Substitutions in a nanobody against a bacterial four helix bundle protein

The target is a bacterial four helix bundle protein: MAKFSSFEEIISWQKSRELNKDIYNITNKNSSFSKDFGLRDQIRRSSISISSNIAEGFERETTKEFIRFLYIAKASSGEFRSQLYLAFDLDYMTKDEFSKLNLKVNEVSKLISGLIIYLNSTL

The starting nanobody, numbered sequentially along its chain, is: QVQLQESGGGLVQPGGSLRLSCAASGTGVIIDIMGWYRQAPGKERELVASILYNGITNYAESVEGRFTISRDNVKNTLYLQMNSLKPEDTAMYYCRDFVYNSWGQGTQVTVSS

A model of the two together, with the target as the first chain:
Amino acid sequence: MAKFSSFEEIISWQKSRELNKDIYNITNKNSSFSKDFGLRDQIRRSSISISSNIAEGFERETTKEFIRFLYIAKASSGEFRSQLYLAFDLDYMTKDEFSKLNLKVNEVSKLISGLIIYLNSTL
Amino acid sequence: QVQLQESGGGLVQPGGSLRLSCAASGTGVIIDIMGWYRQAPGKERELVASILYNGITNYAESVEGRFTISRDNVKNTLYLQMNSLKPEDTAMYYCRDFVYNSWGQGTQVTVSS
């Protein structure tokens, strides 16, 4: 069975790491966003959950467990994307910022899905 | 969106060889995981081989040692070198991109004496 040597090799993890940095920067940059502790903390948590679940799933013993955690990571990407729309509607980010983050999280979600399909094919 | 175009199929004698190609194109796409599938008449489409961007490969048991999957990340082209072909390898071969869940139109491989 083909296998990654580390979770750092996984492209969806790499891209979710970039997303984590971006959302921390944006939530710190906009004063209204940084003061909305509810949404700020939730969107940061959902973002971190993406990369964390990819990494945790990789460290699990079986491919089936890895897939289970990848589904959790994909779900977190959906939660994050939903929260992006709210942040945009509240003027917490510019249209350009929203568009870039929305593209990045959609990309991460597709990369996770591709990995799930691949891993299922190896069972 | 990603567009996939297979080529290289044909008629070959048992024991022969063929090389399939699949050109991937698209604006703003990430080509990460690709694979070759095949579908014989009356059967389900089955995975033959898959390859990740970093070169990690996986093969169906029925083709291991005979088929080699490879990719050119500069040209975004996927290859399947098929050696020691058997009549049971006769099928329509499809290229798949896993990230966008896209398929090519297929290329026919027929192994017959």
């Amino acid at each position: 069975m083909a296998k990654f040597s580390s979770f750092e090799e996984i492209i969806s993890w790499q891209k979710s790491r970039e997303l984590n940095k971006d959302i921390y920067n944006i939530t710190n940059k906009n004063s209204s966003f940084s003061k909305d502790f509810g949404l700020r903390d939730q969107i940061r948590r959902s973002s971190i959950s993406i990369s964390s679940n990819i990494a945790e799933g990789f460290e699990r013993e079986t491919t089936k467990e890895f897939i289970r955690f990848l589904y959790i990571a994909k779900a977190s990407s959906g939660e994050f994307r939903s929260q992006l729309y709210l942040a945009f509607d509240l003027d917490y980010m510019t249209k350009d910022e929203f568009s870039k983050l929305n593209l990045k999280v959609n990309e991460v979600s597709k990369l996770i899905s591709g990995l799930i399909i691949y891993l299922n094919s190896t069972l | 969106q990603v567009q996939l175009q297979e080529s290289g199929g044909g008629l070959v004698q048992p024991g022969g060889s063929l090389r399939l190609s699949c050109a991937a194109s698209g604006t703003g796409v990430i080509i990460d995981i690709m694979g070759w599938y095949r579908q014989a008449p009356g059967k389900e489409r089955e995975l033959v081989a898959s390859i990740l961007y970093n070169g990690i490969t996986n093969y169906a048991e029925s083709v291991e040692g005979r088929f080699t999957i490879s990719r050119d990340n500069v040209k975004n082209t996927l290859y399947l070198q098929m050696n020691s072909l058997k009549p049971e390898d006769t099928a329509m071969y499809y290229c798949r991109d896993f990230v966008y869940n896209s398929w090519g139109q297929g290329t026919q491989v027929t192994v017959s004496s």

All structures and effects on binding are computed estimates, untested by experiment.

Would the nanobody variant D32→N + I56→K be predicted to bind less well than the starting template? Yes, weaker binding is predicted. In CDR1, N32 keeps target I11 but loses L111. In CDR2, I56 lies against target A2, K3 and F4, whereas K56 reaches only K3, a like charge. Binder N54 gains a hydrogen bond to the K3 backbone, but binder I30 and S50 lose their contacts, so reduced packing may be the cost.

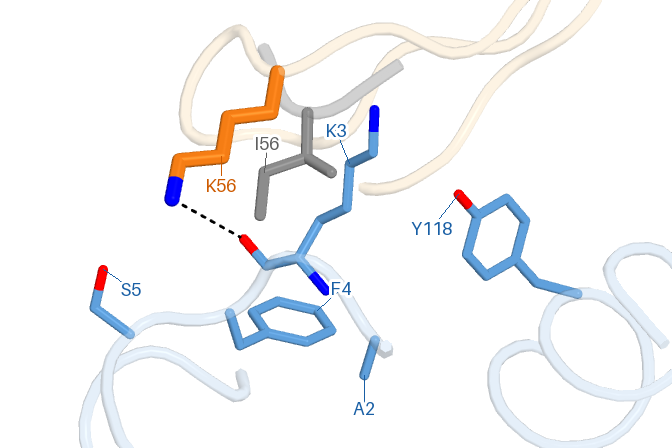
I56→K near target A2, K3 and F4, with the old side chain gray, the new one orange and target residues blue. These views use one predicted model apiece and draw its polar contacts as dashes; the text counts only contacts that most of the models share.

Could F98→W + Y100→T in CDR3 boost computed affinity? No, it is predicted to reduce binding. F98 covers G114, I117 and Y118 on a target helix, where glycine leaves room for a ring. The larger tryptophan loses G114, and the short threonine gives up tyrosine's contact with target K110. Either loss could be responsible.

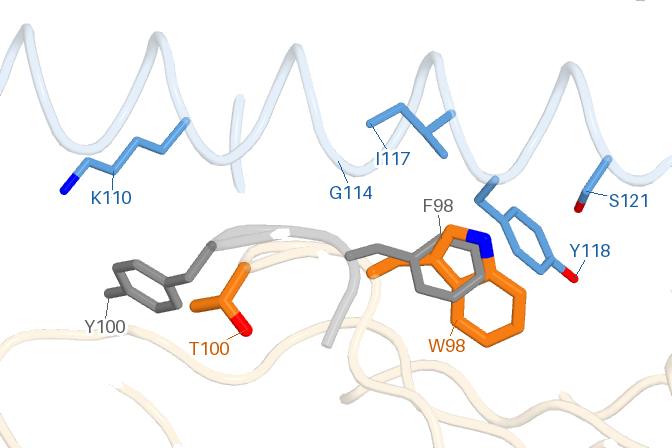
F98→W + Y100→T beside target K110, G114, I117 and Y118.

Assuming the S50→I variant were built, would it beat the template? Probably not; its modeled binding falls short. Both side chains touch target Y118 from CDR2, so the contacts leave the result unexplained. A branched side chain may crowd a space that suits serine.

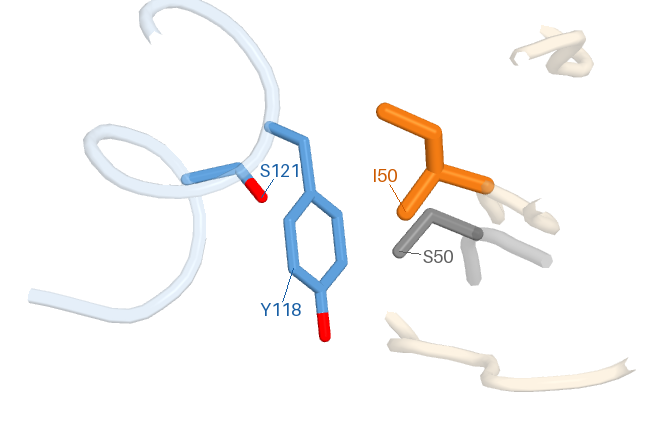
S50→I beside target Y118 and S121.

In which direction does L52→F + R96→Y push predicted binding? Upward, and this variant becomes the template. F52 retains leucine's contacts with target F4 and Y118 and adds A2 and L115. In CDR3, Y96 rests against target I117, which arginine only grazed. Both rings plausibly cover more nonpolar surface, though their contributions are not separated.

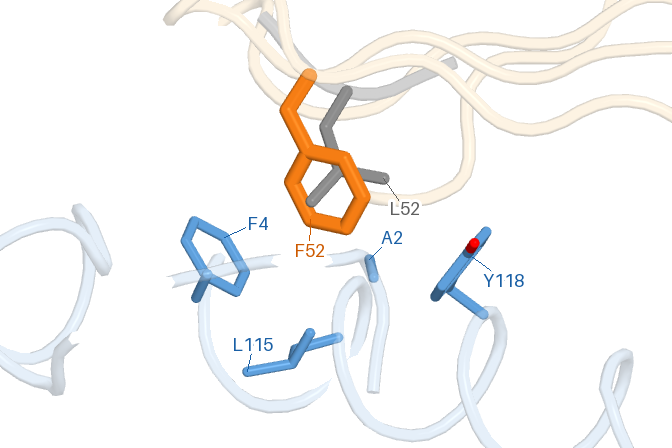
L52→F among target A2, F4, L115 and Y118.

Would Y96→F + V99→I be expected to weaken binding? No, comparable binding is predicted, and the template stays. F96 still meets target I117, suggesting that the tyrosine hydroxyl is dispensable, and I99 meets target K110 and L111 as valine does. Elsewhere, binder I30 and N58 gain contacts while F52 loses target L115.

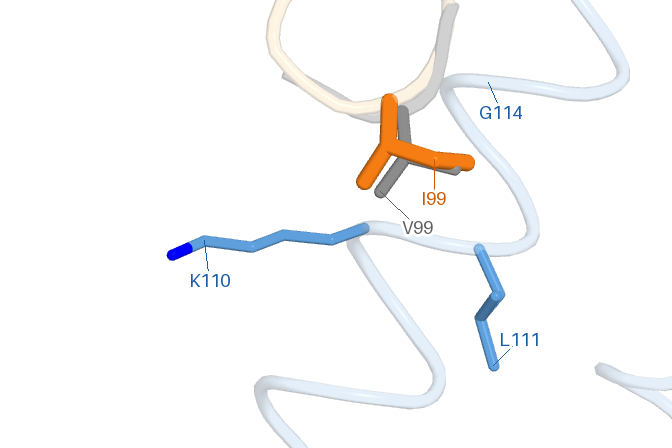
V99→I near target K110, L111 and G114.

Could N58→R + N101→D strengthen modeled binding? Yes, a gain is predicted, and both substitutions enter the template. In CDR2, position 58 trades a hydrogen bond to target Y118 for packing against T122, which arginine's long chain can reach. In CDR3, N101 only brushes target I117, and D101 has no lasting contact. These changes do not reveal which substitution helps.

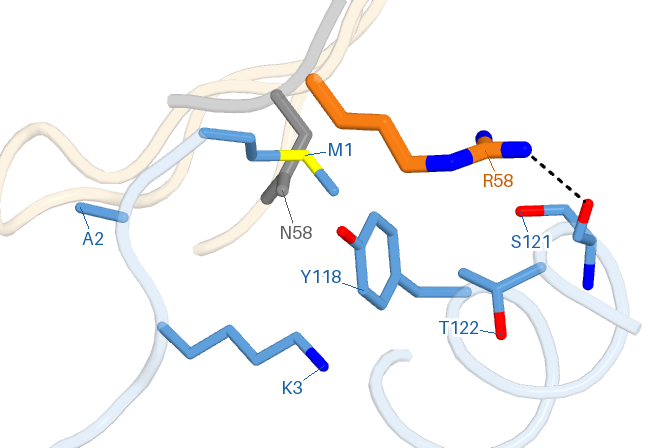
N58→R near target M1, Y118 and T122.

If built, would D32→L + R58→K outperform the template? Probably not; it is predicted to fall far short, with no reliable bound structure. In the template, D32 lies against target I11 and L111, and R58 against T122. Leucine would seem to suit those nonpolar neighbors and lysine preserves the charge, so simple chemical matching does not explain this result.

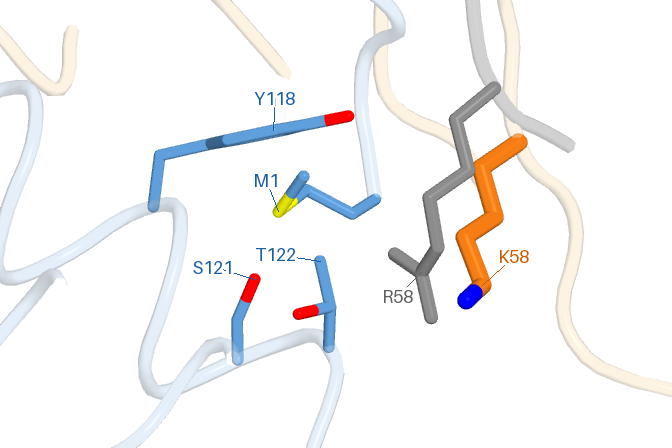
R58→K near target M1, Y118 and T122.

Which way does N54→D + F98→L move modeled binding? Sharply downward, and the nanobody can no longer be placed with confidence. N54 in CDR2 only skims target F4 and E9, but an aspartate there might repel E9. Leucine also lacks the flat ring that F98 lays across target G114, I117 and Y118. Either could contribute.

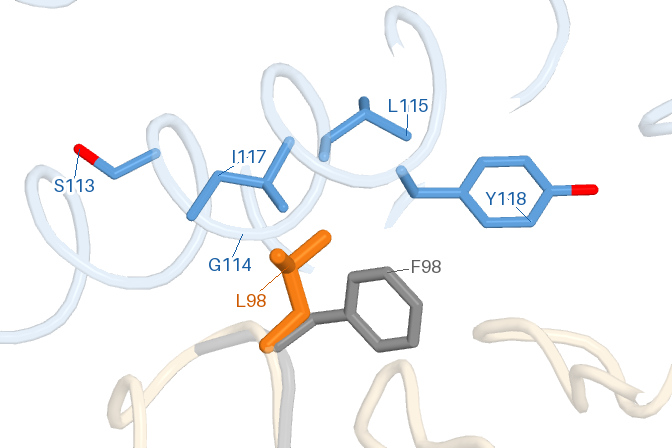
F98→L laid onto the earlier design's pose, near target G114, I117 and Y118.

Is F52→L + R58→N predicted to bind less well than the template? Yes, the modeled binding is weaker. L52 keeps target F4 and Y118 but loses L115, and binder I56 slips off F4. N58 only grazes target M1, Y118 and T122, where arginine sits against T122. Because Y96 and D101 remain, the drop suggests that at least one of F52 and R58 is useful.

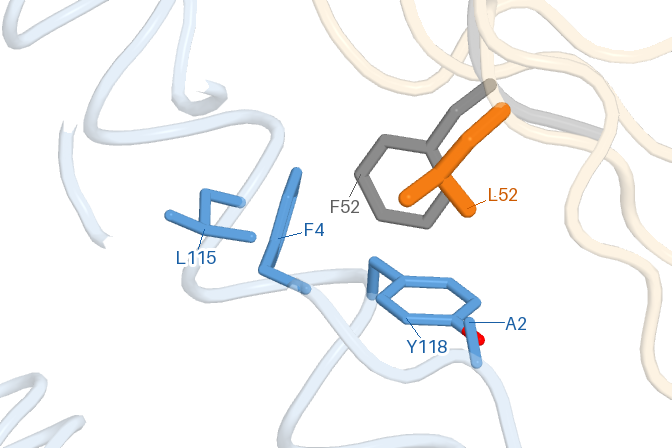
F52→L among target A2, F4, L115 and Y118.

Could I30→Q + I56→E raise computed affinity? No, the prediction is reduced binding. In CDR1, Q30 keeps target L111 but loses E107. E56 keeps target K3 but loses F4, and binder F52 loses L115. Variants with either charge at 56 have now lost F4 and fared worse, which hints that nonpolar packing matters there, although each carries a second substitution.

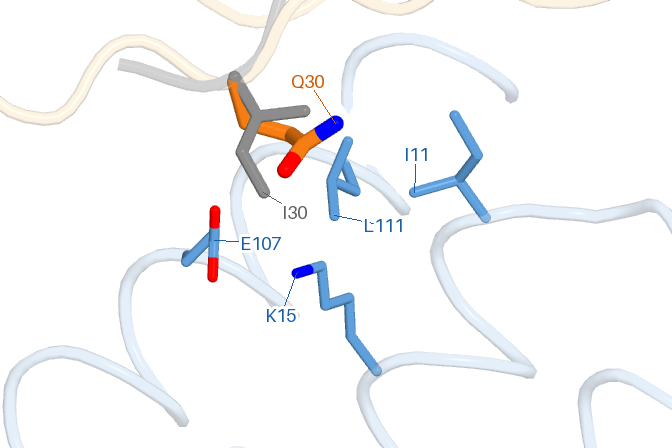
I30→Q near target E107 and L111.

Assuming V29→G were built, would it be expected to beat the template at binding? Most likely, yes, according to the model, and it becomes the template. V29 in CDR1 has no steady hold on the target, and G29 only brushes E107. Binder I30 even loses target E107, and D32 loses L111. Contacts do not account for the gain; glycine may let the loop adopt a less strained shape.

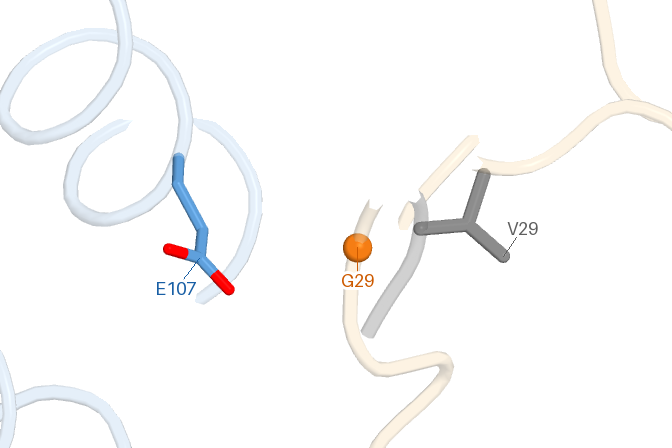
V29→G near target E107.

In which direction does R58→N + Y100→H push predicted binding? It stays about level, and the template is kept. R58 now touches target M1 and T122. Asparagine keeps M1 and hydrogen bonds to Y118 and the A2 backbone, while H100 retains only a faint contact with target K110. The hydrogen bonds may offset the lost packing. Since N58 is tolerated here, F52→L becomes the likelier cause of the earlier drop with F52→L + R58→N.

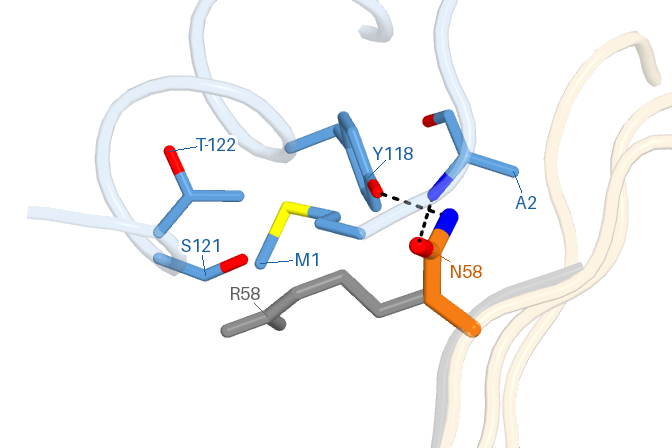
R58→N near target M1, A2, Y118 and T122.

Would the F52→S variant be predicted to bind less well than the template? Yes, far weaker binding is predicted. The ring bridges target F4, L115 and Y118, whereas serine holds none of them. New hydrogen bonds, from the binder I30 backbone to target E107 and from binder N54 to the target E9 backbone, do not compensate. This lone substitution shows how much the modeled interface depends on position 52, probably through buried hydrophobic surface.

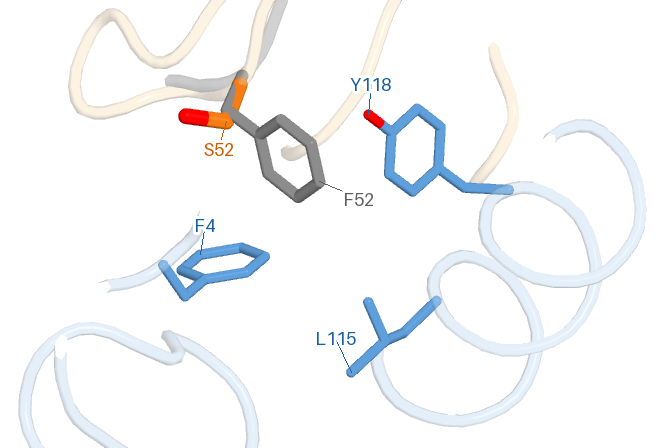
F52→S beside target F4, L115 and Y118.

Could I33→T + F98→L improve modeled affinity? No, a large loss is predicted, with no dependable binding pose. I33 in CDR1 rests on target L115 and Y118, next to the patch covered by F98. A smaller, polar threonine and the removal of the ring would plausibly loosen two neighboring grips on the same helix.

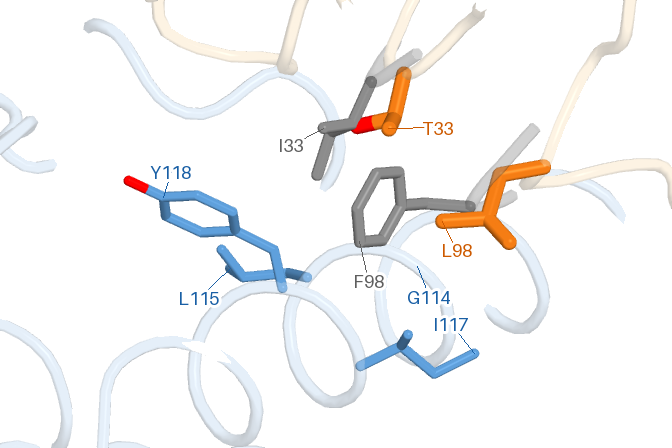
I33→T + F98→L near target G114, L115, I117 and Y118.

Would S50→R + R58→L, if built, surpass the template? Probably not; predicted binding is much poorer and the bound arrangement is uncertain. Arginine brings bulk and charge where S50 meets target Y118, and leucine replaces R58's long reach to target M1 and T122. Crowding at 50 would agree with the S50→I result, but the leucine may also contribute.

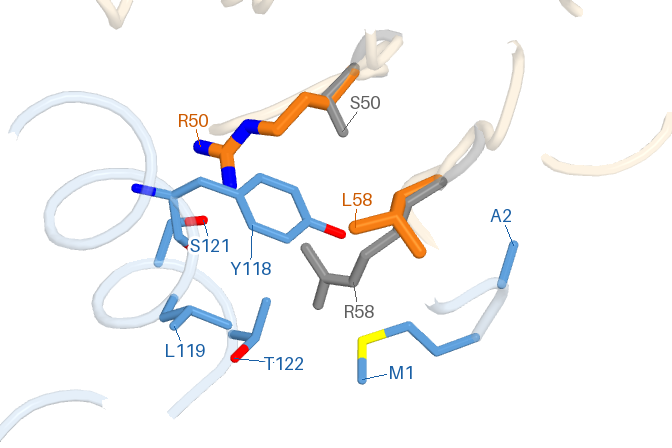
S50→R + R58→L laid onto the earlier design's pose, near target M1, Y118 and T122.

Which way does F98→L + V99→A shift modeled binding? Steeply downward, again without a trustworthy complex. Alanine offers less surface than V99 presents to target K110 and L111, and leucine removes the ring over G114, I117 and Y118. Every variant containing F98→L fares far worse, each with a different partner substitution, which implicates the lost ring without isolating it.

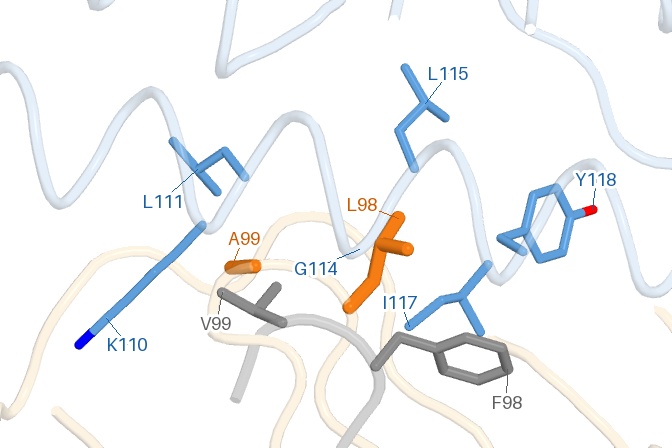
F98→L + V99→A near target K110, L111, G114, I117 and Y118.

The best design carries V29→G + L52→F + N58→R + R96→Y + N101→D and is predicted to bind far better than the start, with a confidently modeled interface. Its sequence is: QVQLQESGGGLVQPGGSLRLSCAASGTGGIIDIMGWYRQAPGKERELVASIFYNGITRYAESVEGRFTISRDNVKNTLYLQMNSLKPEDTAMYYCYDFVYDSWGQGTQVTVSS

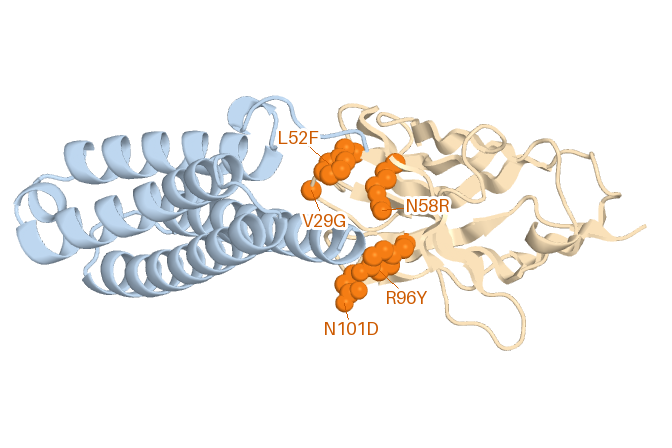
The whole final complex, with the target pale blue, the binder pale orange and side chains that differ from the start shown as orange spheres.

For this target, the predictions favor hydrophobic coverage of the helix face from K110 to Y118 and of the N-terminal loop around F4. Binder F52 bridges these two regions and has the clearest support. Phenylalanine also appears best at binder position 98, over target G114, I117 and Y118. Around these rings, the favored design keeps I33 on target L115 and Y118, I56 on A2, K3 and F4, and valine or isoleucine at 99 on K110 and L111. Binder D32 and Y53 meet target I11, and Y100 meets K110.

The predictions also favor a small serine at binder position 50 and glycine at 29, while 58 appears to accept arginine for packing or asparagine for hydrogen bonding. They argue against shrinking the rings at 52 and 98 or adding bulk at 50 and, less certainly, against tryptophan at 98, a charge at 56 or replacing D32.